# A nanobody at a glycine loop

A glycine sits in a small loop of the bacterial nucleoid-associated protein ACD_44C00315G0010. With no side chain in the way, its backbone lies open to hydrogen bonding. This loop and the neighbouring strands and helices form the site for our nanobody.

Target: MADMSNLMKQAQAMQGKLQEIQKQIENLNVTGIAGAGSVKIEITGRHKAKKVEIDDSLLTNKPVLEELICAAFDDAVSKIEKASQDHLRLLTSDFSPDKDK

Starting nanobody: QVQLVESGGGLVQAGGSLRLSCAASGIISLIYDEGWYRQAPGKERELVAGIFIGSGRTYYADSVKGRFTISRDNAKNTVYLQMNSLKPEDTAVYYCAADLYYYETGSYWGQGTQVTVSS

In silico complex, binder last:
């Protein structure tokens, strides 16, 4: 009886934390790079592209530019995935089985 | 971590040739591209040439096309820059750089090697 009420409160607290973490992930902003920064692609955690920077020397080599764009995008996605994992790890640290009380 | 060590720089007369080497060590399996960059005194660092590790495709700045060739020896994890028909304008410190998958710190850079082309 009282144990059920405490379980509900713990579940509600976790749900609130998950919503907060999801919002933080959506607001992430990362920059993927390739060619040591000759291509940079900035994306958000909502997967919106914000900015692309391309070194002028690449404008005359279409196949290489296309590969560098793909590589920069893959790097940006990897950074979003890493940051999302880090945010979730902090959540599980806060909600570890707690012997307090 | 990845370490990049450049070698092969020096003094050469205009019209001459040099071959730069960049040996990579450490967590090299995550490298997806490598390249050469140069910086002359008072100028910003600029792309010279690059290579994708997977496809083997190469790319060059317009100023070096036809004169410089980038290549890679996968067995030695070493990237080369063959520089032919050198001009005084090619004088700079040449840096090797690599990009890695799943790493949060930008590109990895070597310490650089000086190339000086006298007229």
């Amino acid at each position: 009886m009282a144990d059920m009420s405490n379980l509900m409160k713990q579940a509600q607290a976790m749900q609130g934390k998950l919503q907060e973490i999801q919002k933080q992930i959506e607001n992430l902003n990362v920059t993927g790079i390739a060619g040591a920064g000759s291509v940079k692609i900035e994306i958000t955690g909502r997967h919106k592209a914000k900015k692309v920077e391309i070194d002028d020397s690449l404008l005359t080599n279409k196949p290489v530019l296309e590969e560098l764009i793909c590589a920069a995008f893959d790097d940006a996605v990897s950074k979003i995935e890493k940051a999302s994992q880090d945010h979730l790890r902090l959540l599980t640290s806060d909600f570890s089985p707690d012997k307090d009380k | 971590q990845v370490q990049l060590v450049e070698s092969g720089g020096g003094l050469v007369q205009a019209g001459g040739s040099l071959r730069l080497s960049c040996a990579a060590s450490g967590i090299i399996s995550l490298i997806y591209d490598e390249g050469w960059y140069r910086q002359a005194p008072g100028k910003e660092r600029e792309l010279v040439a690059g290579i994708f590790i997977g496809s083997g495709r190469t790319y060059y700045a317009d100023s070096v096309k036809g004169r410089f060739t980038i290549s890679r020896d996968n067995a030695k994890n070493t990237v080369y820059l063959q520089m032919n028909s050198l001009k005084p304008e090619d004088t700079a410190v040449y840096y090797c750089a690599a990009d890695l998958y799943y790493y949060e710190t930008g590109s990895y850079w070597g310490q650089g090697t000086q190339v000086t082309v006298s007229s």

Every structure and outcome here is a computer prediction, with no binding measurements behind it. Numbering runs sequentially along each chain, without an antibody scheme.

Initially, the binder's Asp33, Tyr37 and Asp99 hydrogen-bond to the backbone around the target's Gly35, while its CDR2 loop lies against a helix. Mutations are always in the binder. Each variant is compared with the parent sequence, the best design so far, and is carried forward only if it improves on it.

## 1. Tyr32Val and Arg57Tyr

Q: How do these mutations alter the interaction?

A: They are predicted to weaken it. In the parent, Tyr32 in CDR1 hydrogen-bonds to the backbone of target Ile33 and rests on target Asp75, while Arg57 in CDR2 forms a salt bridge with target Glu67. The variant has no reliable pose. Valine's short reach or the lost charge could be responsible.

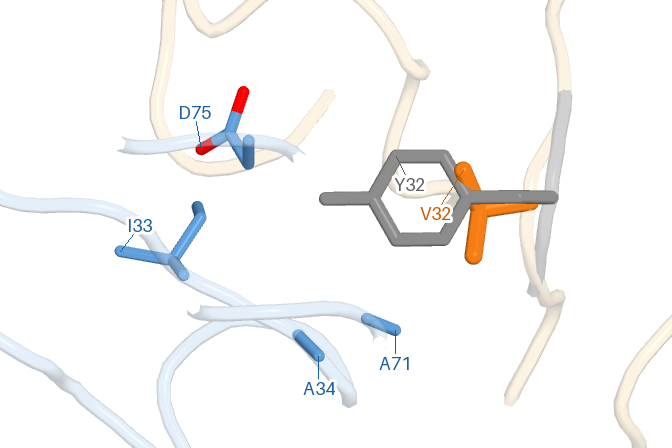
Tyr32Val overlaid on the parent's pose near target Ile33 and Asp75, with the old side chain gray, the new one orange and target residues blue. Here and below, any dashes link polar atoms that lie close in one sampled model; some don't hold up in repeat predictions, and the text doesn't count them.

## 2. Phe52Tyr and Tyr103Phe

Q: Which binds more tightly, variant or parent?

A: The parent, according to the prediction. Its Phe52 in CDR2 covers target Glu67, Leu68 and Ala71, while Tyr103 in CDR3 grazes target Lys79. One ring gains a hydroxyl and the other loses one, but with the variant's placement uncertain, the contacts offer no explanation.

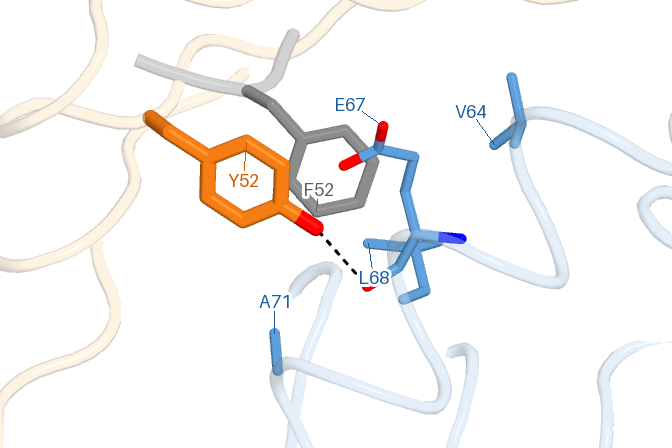
Phe52Tyr beside target Glu67, Leu68 and Ala71.

## 3. Asp33Glu and Glu34Met

Q: Would these mutations make a poorer binder?

A: No, a better one is predicted, and it becomes the parent. In CDR1, Glu33 keeps the hydrogen bond to the backbone of target Gly35, while neither residue at binder position 34 makes steady contact. Framework Tyr37 adds a backbone bond to target Ala36, though binder Asp99 leaves target Ala34 and binder Glu44 nears the like-charged target Asp55. The longer acid may seat the loop better, but both mutations share the credit here.

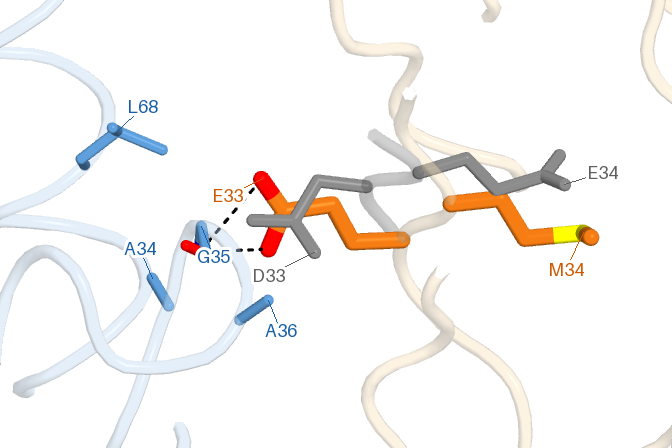
Asp33Glu and Glu34Met near target Ala34, Gly35 and Ala36.

## 4. Glu33Ser and Gly106Pro

Q: What happens to the interaction?

A: Predicted binding drops sharply, and no dependable pose emerges. Serine may be too short to replace Glu33's bond to target Gly35. Proline could also distort CDR3, where Gly106 only brushes target Ile33.

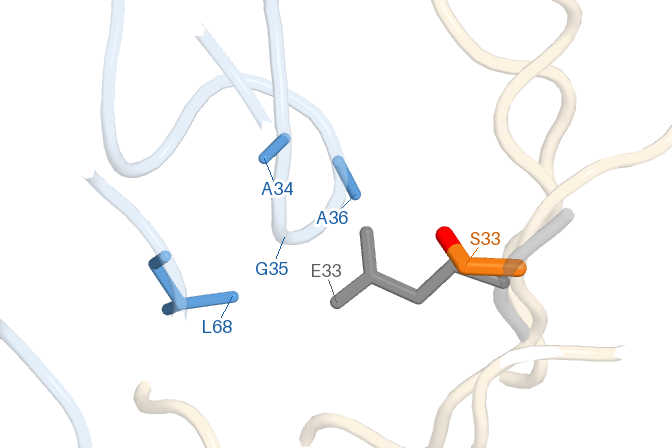
Glu33Ser beside target Ala34, Gly35 and Ala36.

## 5. Tyr32Lys

Q: Does the variant or the parent bind more tightly?

A: The variant, by a wide predicted margin, so Lys32 is carried forward. Like tyrosine, it bonds to the backbone of target Ile33 and rests on target Asp75. A positive charge plausibly suits that acidic neighbour, although no salt bridge appears. CDR3 also shifts: Tyr102 leaves target Ser78, while Tyr103 gains packing on target Lys82 and a hydrogen bond to target Asp86.

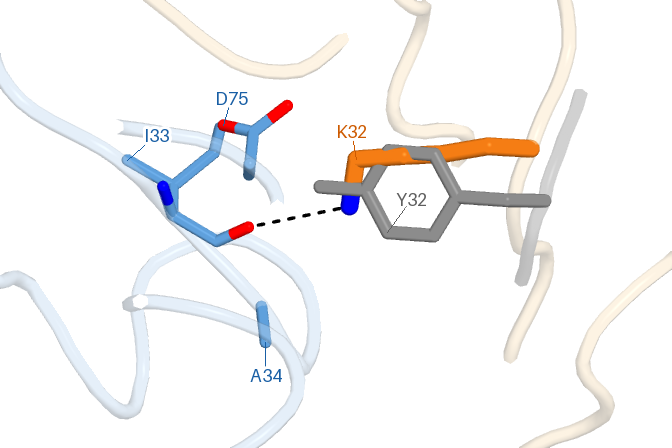
Tyr32Lys with target Ile33, Ala34 and Asp75.

## 6. Ile53Thr and Ser107Gly

Q: Would binding suffer with this pair?

A: Yes, badly, in the prediction. Position 53 in CDR2 makes no steady contact either way, but glycine removes Ser107's packing on target Ala36. Binder Asp99 loses target Ile33, and binder Tyr103 trades target Lys82 and Asp86 for a backbone bond to Lys79. Glycine may loosen CDR3, though an indirect effect of Thr53 remains possible.

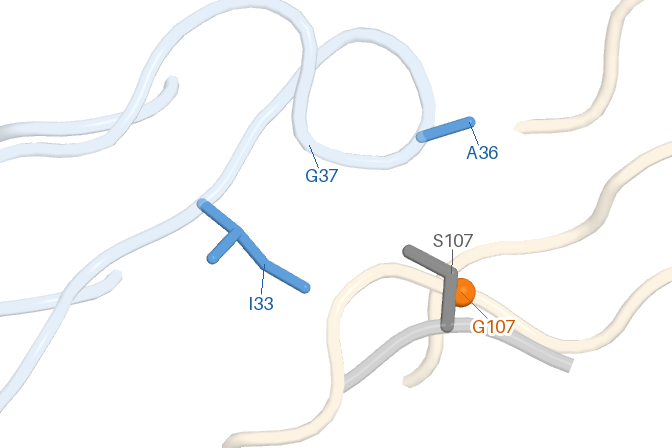
Ser107Gly near target Ile33, Ala36 and Gly37.

## 7. Tyr102Gln and Ser107Asn

Q: How does the interaction respond?

A: It is predicted to be much weaker. In CDR3, Tyr102 lies against target Lys82, whereas glutamine only skims target Lys79. Asn107 keeps the packing on target Ala36 and adds a bond to its backbone, but binder Asp99 loses target Ile33 and binder Tyr103 loses target Asp86. An extra hydrogen bond does not guarantee a better interface.

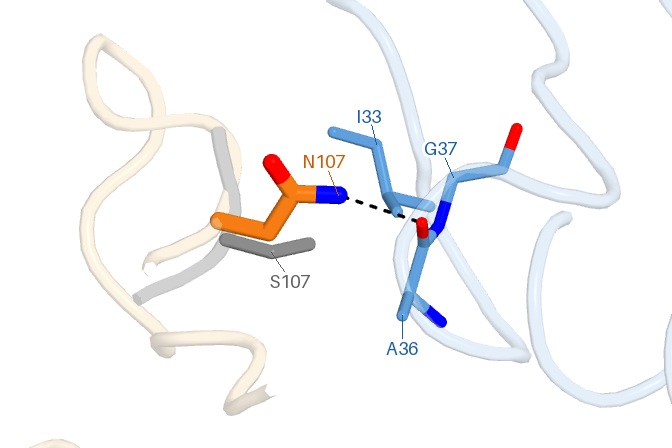
Ser107Asn beside target Ile33, Ala36 and Gly37.

## 8. Phe52Arg and Tyr103Glu

Q: Which is the tighter binder, variant or parent?

A: The parent is predicted to be far tighter. Arg52 keeps target Ala71 but gives up Phe52's contact with target Glu67, despite the opposite charges. Glu103 exchanges target Lys82 and Asp86 for a backbone bond to Lys79. Losing a flat ring against the helix may hurt, as may an acid near target Asp86.

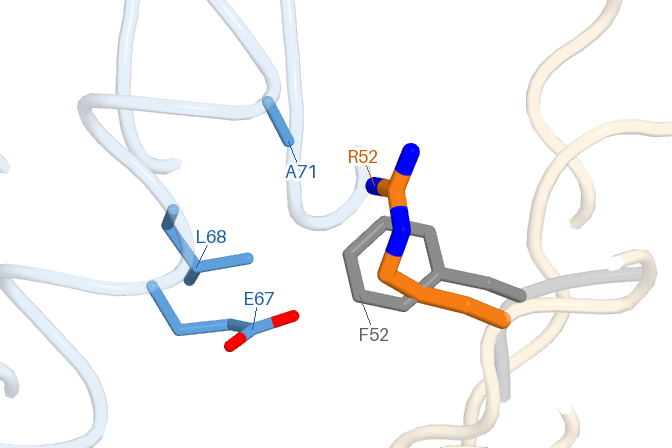
Phe52Arg with target Glu67, Leu68 and Ala71.

## 9. Asp99Tyr and Tyr103Glu

Q: Would this be a poorer binder?

A: Yes, a far poorer one is expected, with no settled pose. Asp99 in CDR3 normally touches target Ile33 and bonds to the backbone of target Ala36. A bulky ring may not fit there, though Glu103, replacing the tyrosine on target Lys82 and Asp86, could contribute.

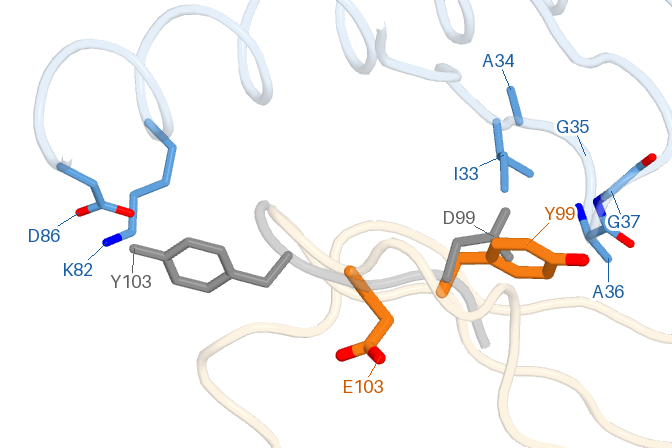
Asp99Tyr and Tyr103Glu with the target's Ile33–Gly37 stretch, Lys82 and Asp86.

## 10. Tyr103Gln

Q: How does this mutation affect the interaction?

A: Predicted binding is about unchanged, and the parent stays. Gln103 gives up target Lys82 and Asp86 and takes over the backbone bond to target Lys79 from binder Glu104, while binder Tyr102 regains target Ser78. The ring at 103 seems dispensable when its neighbours can adjust.

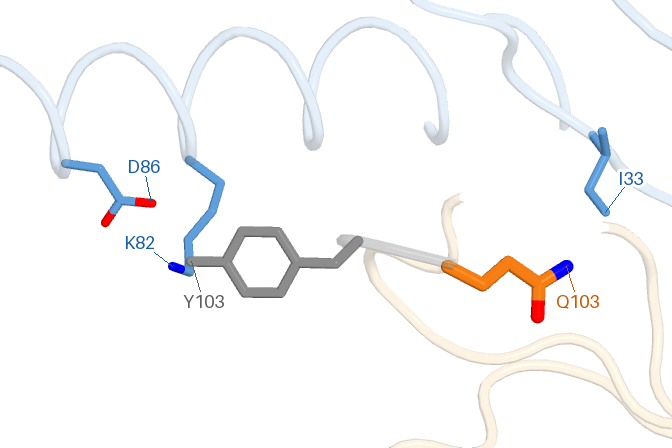
Tyr103Gln with target Ile33, Lys82 and Asp86.

## 11. Leu100Val and Ser107Leu

Q: Which holds the target better, variant or parent?

A: The parent, by a large computed margin. Its Leu100 in CDR3 just grazes target Asp75, and its Ser107 fits against target Ala36. The variant cannot be placed reliably. Leucine may crowd the target loop, or valine may reshape CDR3.

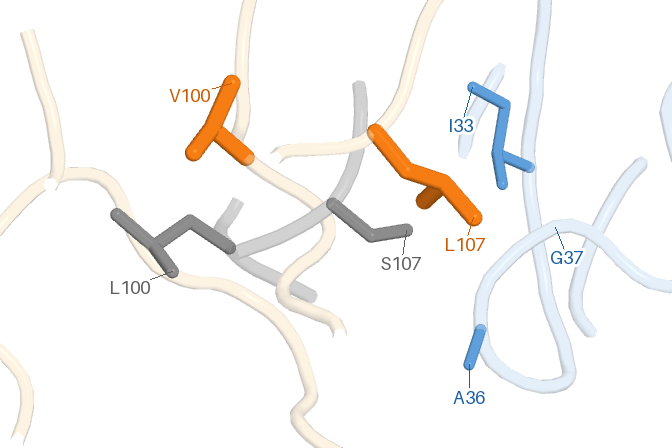
Ser107Leu and Leu100Val, with target Ile33, Ala36 and Gly37.

## 12. Glu33Tyr and Glu104Asp

Q: Would these mutations weaken binding?

A: Yes, greatly, the prediction suggests, and the pose becomes uncertain. The parent's Glu33 bonds to target Gly35, and its Glu104 in CDR3 makes a backbone bond to target Lys79. Swapping a carboxylate for a ring at the loop seems the harsher change, but it is not tested alone.

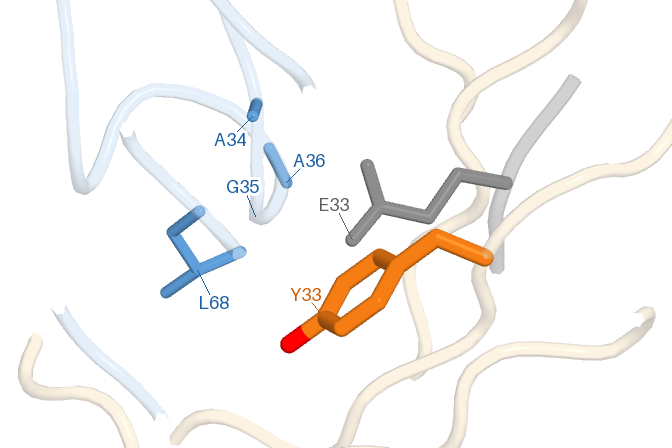
Glu33Tyr near target Ala34, Gly35 and Ala36.

## 13. Tyr102Arg

Q: What does this mutation do to the interaction?

A: It greatly weakens predicted binding. Tyrosine's packing on target Lys82 gives way to glancing contacts with target Asp75 and Ser78. Binder Asp99 loses target Ile33, and binder Tyr103 loses target Lys82 and Asp86. Together with the Gln102 variant, this suggests the ring braces CDR3 against the helix.

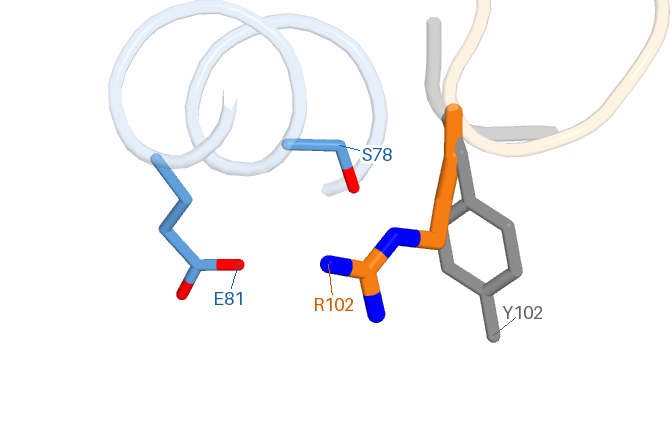
Tyr102Arg near target Ser78 and Glu81, with the parent overlaid on the new pose.

## 14. Ile28Thr and Lys32Tyr

Q: Is the variant or the parent the stronger binder?

A: The prediction favors the parent. Position 28 in CDR1 has no steady contact before or after. Tyr32 keeps lysine's contacts and even hydrogen-bonds to target Asp75, while binder Tyr103 loses target Asp86. This agrees with variant 5: charge may matter more here than an added bond.

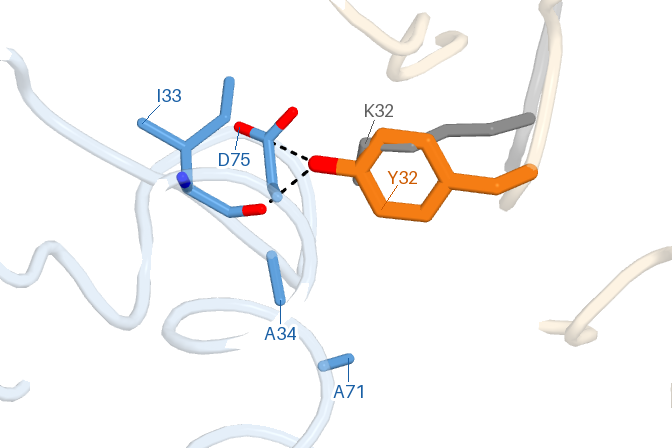
Lys32Tyr beside target Ile33 and Asp75.

## 15. Glu33Asp

Q: Would the shorter acid make a poorer binder?

A: Yes, a much poorer one is predicted. Asp33 loses the bond to target Gly35 and only brushes it and target Ala34. Binder Tyr102 and Tyr103 both leave target Lys82, and the bond to target Asp86 goes too. Aspartate does reach Gly35 in the starting design, so glutamate's extra length appears to matter in this parent's arrangement.

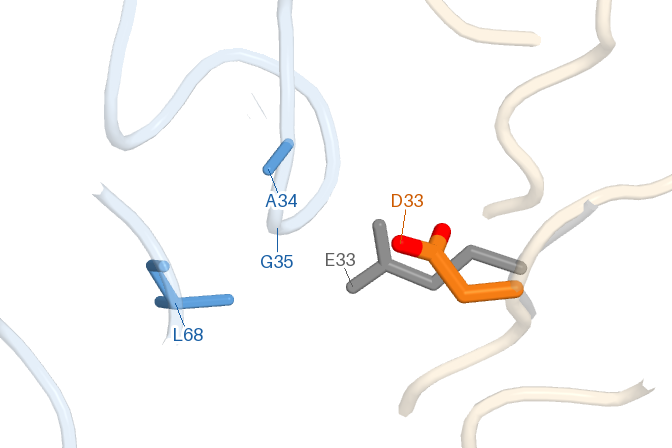
Glu33Asp with target Ala34, Gly35 and Leu68.

## 16. Phe52Tyr and Tyr103Trp

Q: How do these larger rings change the interaction?

A: They are predicted to diminish it. Tyr52 stays on target Ala71 and replaces packing on target Glu67 with a hydrogen bond. Trp103 loses target Lys82 and Asp86, merely grazing Lys79. Glutamine sheds those contacts harmlessly, so tryptophan's bulk or the hydroxyl at 52 may be the problem.

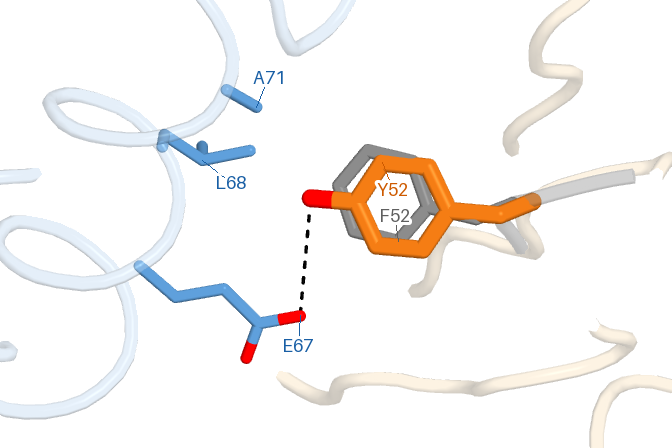
Phe52Tyr next to target Glu67, Leu68 and Ala71.

## 17. Arg57Leu and Glu104Asp

Q: Which binds more tightly, this variant or the parent?

A: The parent, with a large predicted lead. Leu57 still touches target Glu67 but cannot form arginine's salt bridge. Asp104 keeps the backbone bond to target Lys79, and binder Lys32 gains a salt bridge with target Asp75. The lost pairing with Glu67 is the likelier cause, though Asp104 cannot be excluded.

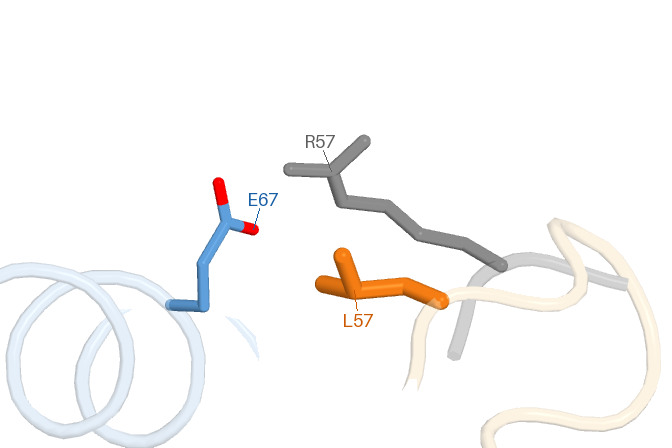
Arg57Leu beside target Glu67.

## 18. Tyr101Lys and Thr105Gly

Q: Would this pair make a poorer binder?

A: No, predicted binding improves, and the variant becomes the parent. Neither CDR3 position touches the target steadily, before or after. Around them, Tyr102 gains target Ser78, Glu104 settles on target Val30, and Tyr103 leaves target Lys82 and Asp86 to take Glu104's backbone bond to Lys79. The benefit probably comes through loop shape, and cannot be assigned to either mutation.

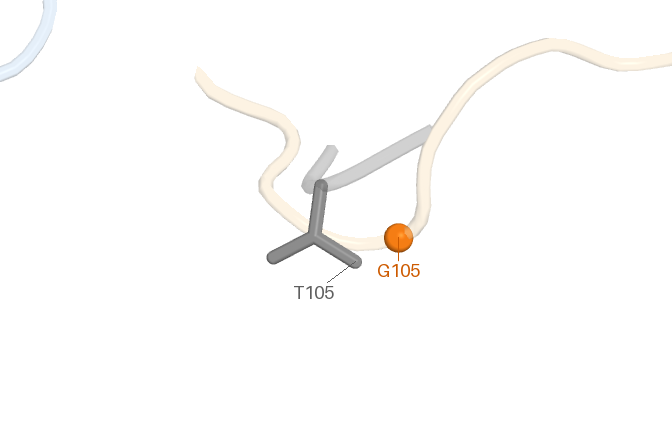
Thr105Gly, with no target residue close enough to draw.

## 19. Glu33Ser and Asp99Leu

Q: How do these mutations alter the interaction?

A: They severely weaken it in the prediction, leaving no trustworthy pose. In the parent, Glu33 touches target Ala34 and bonds to Gly35, while Asp99 touches target Ile33 and bonds to Ala36. Removing both carboxylates probably deprives the loop's backbone of its partners.

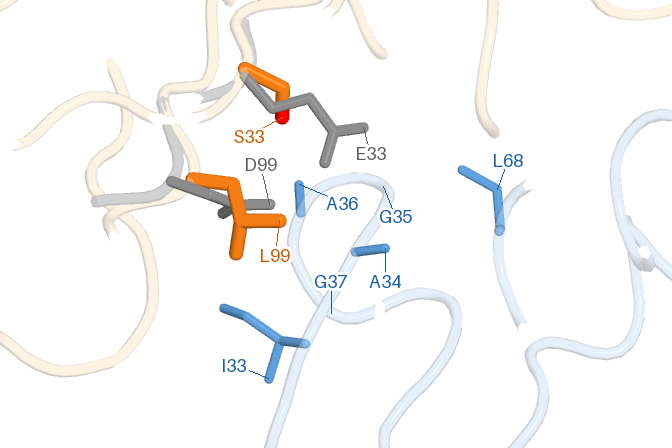
Asp99Leu and Glu33Ser overlaid on the parent's pose around the target's Ile33–Gly37 stretch.

## What this target wants

The best design is variant 18, carrying Tyr32Lys, Asp33Glu, Glu34Met, Tyr101Lys and Thr105Gly. It is predicted to bind far better than the start, with a confidently modelled interface.

Final nanobody: QVQLVESGGGLVQAGGSLRLSCAASGIISLIKEMGWYRQAPGKERELVAGIFIGSGRTYYADSVKGRFTISRDNAKNTVYLQMNSLKPEDTAVYYCAADLKYYEGGSYWGQGTQVTVSS

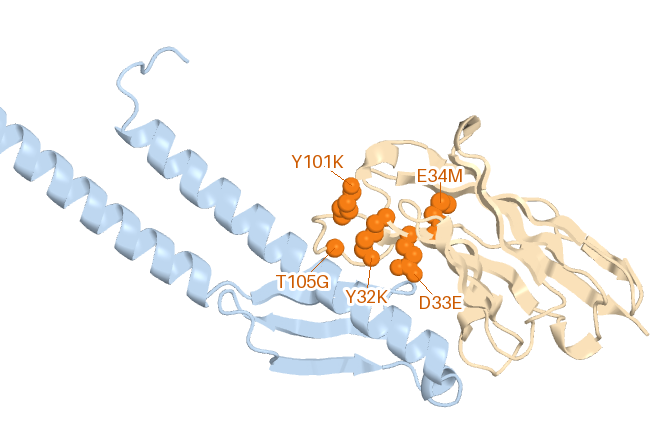
The final complex, with the target pale blue, the binder pale orange and side chains that differ from the start as orange spheres.

At the target's Gly35–Ala36 loop, the predictions favor hydrogen-bonding partners for the backbone: binder Glu33, Asp99 and Tyr37. A small Ser107 packs alongside, as does framework Trp109, though neither framework residue is varied here.

On the helices, they favor positive charges facing the target's acids, with binder Lys32 at Asp75 and Arg57 at Glu67. They also favor rings lying on the surface, with binder Phe52 on Ala71 and Tyr102 on Ser78 and Lys82. The unvaried binder Tyr59 covers target Val64 and Leu68. Binder position 103 accepts glutamine as readily as tyrosine.

The clearest things to avoid are shortening binder Glu33 and putting arginine in place of Tyr102, each costly alone. Replacing binder Phe52, Arg57, Asp99 or Ser107 also fares poorly, but always alongside another mutation, so those preferences are less certain.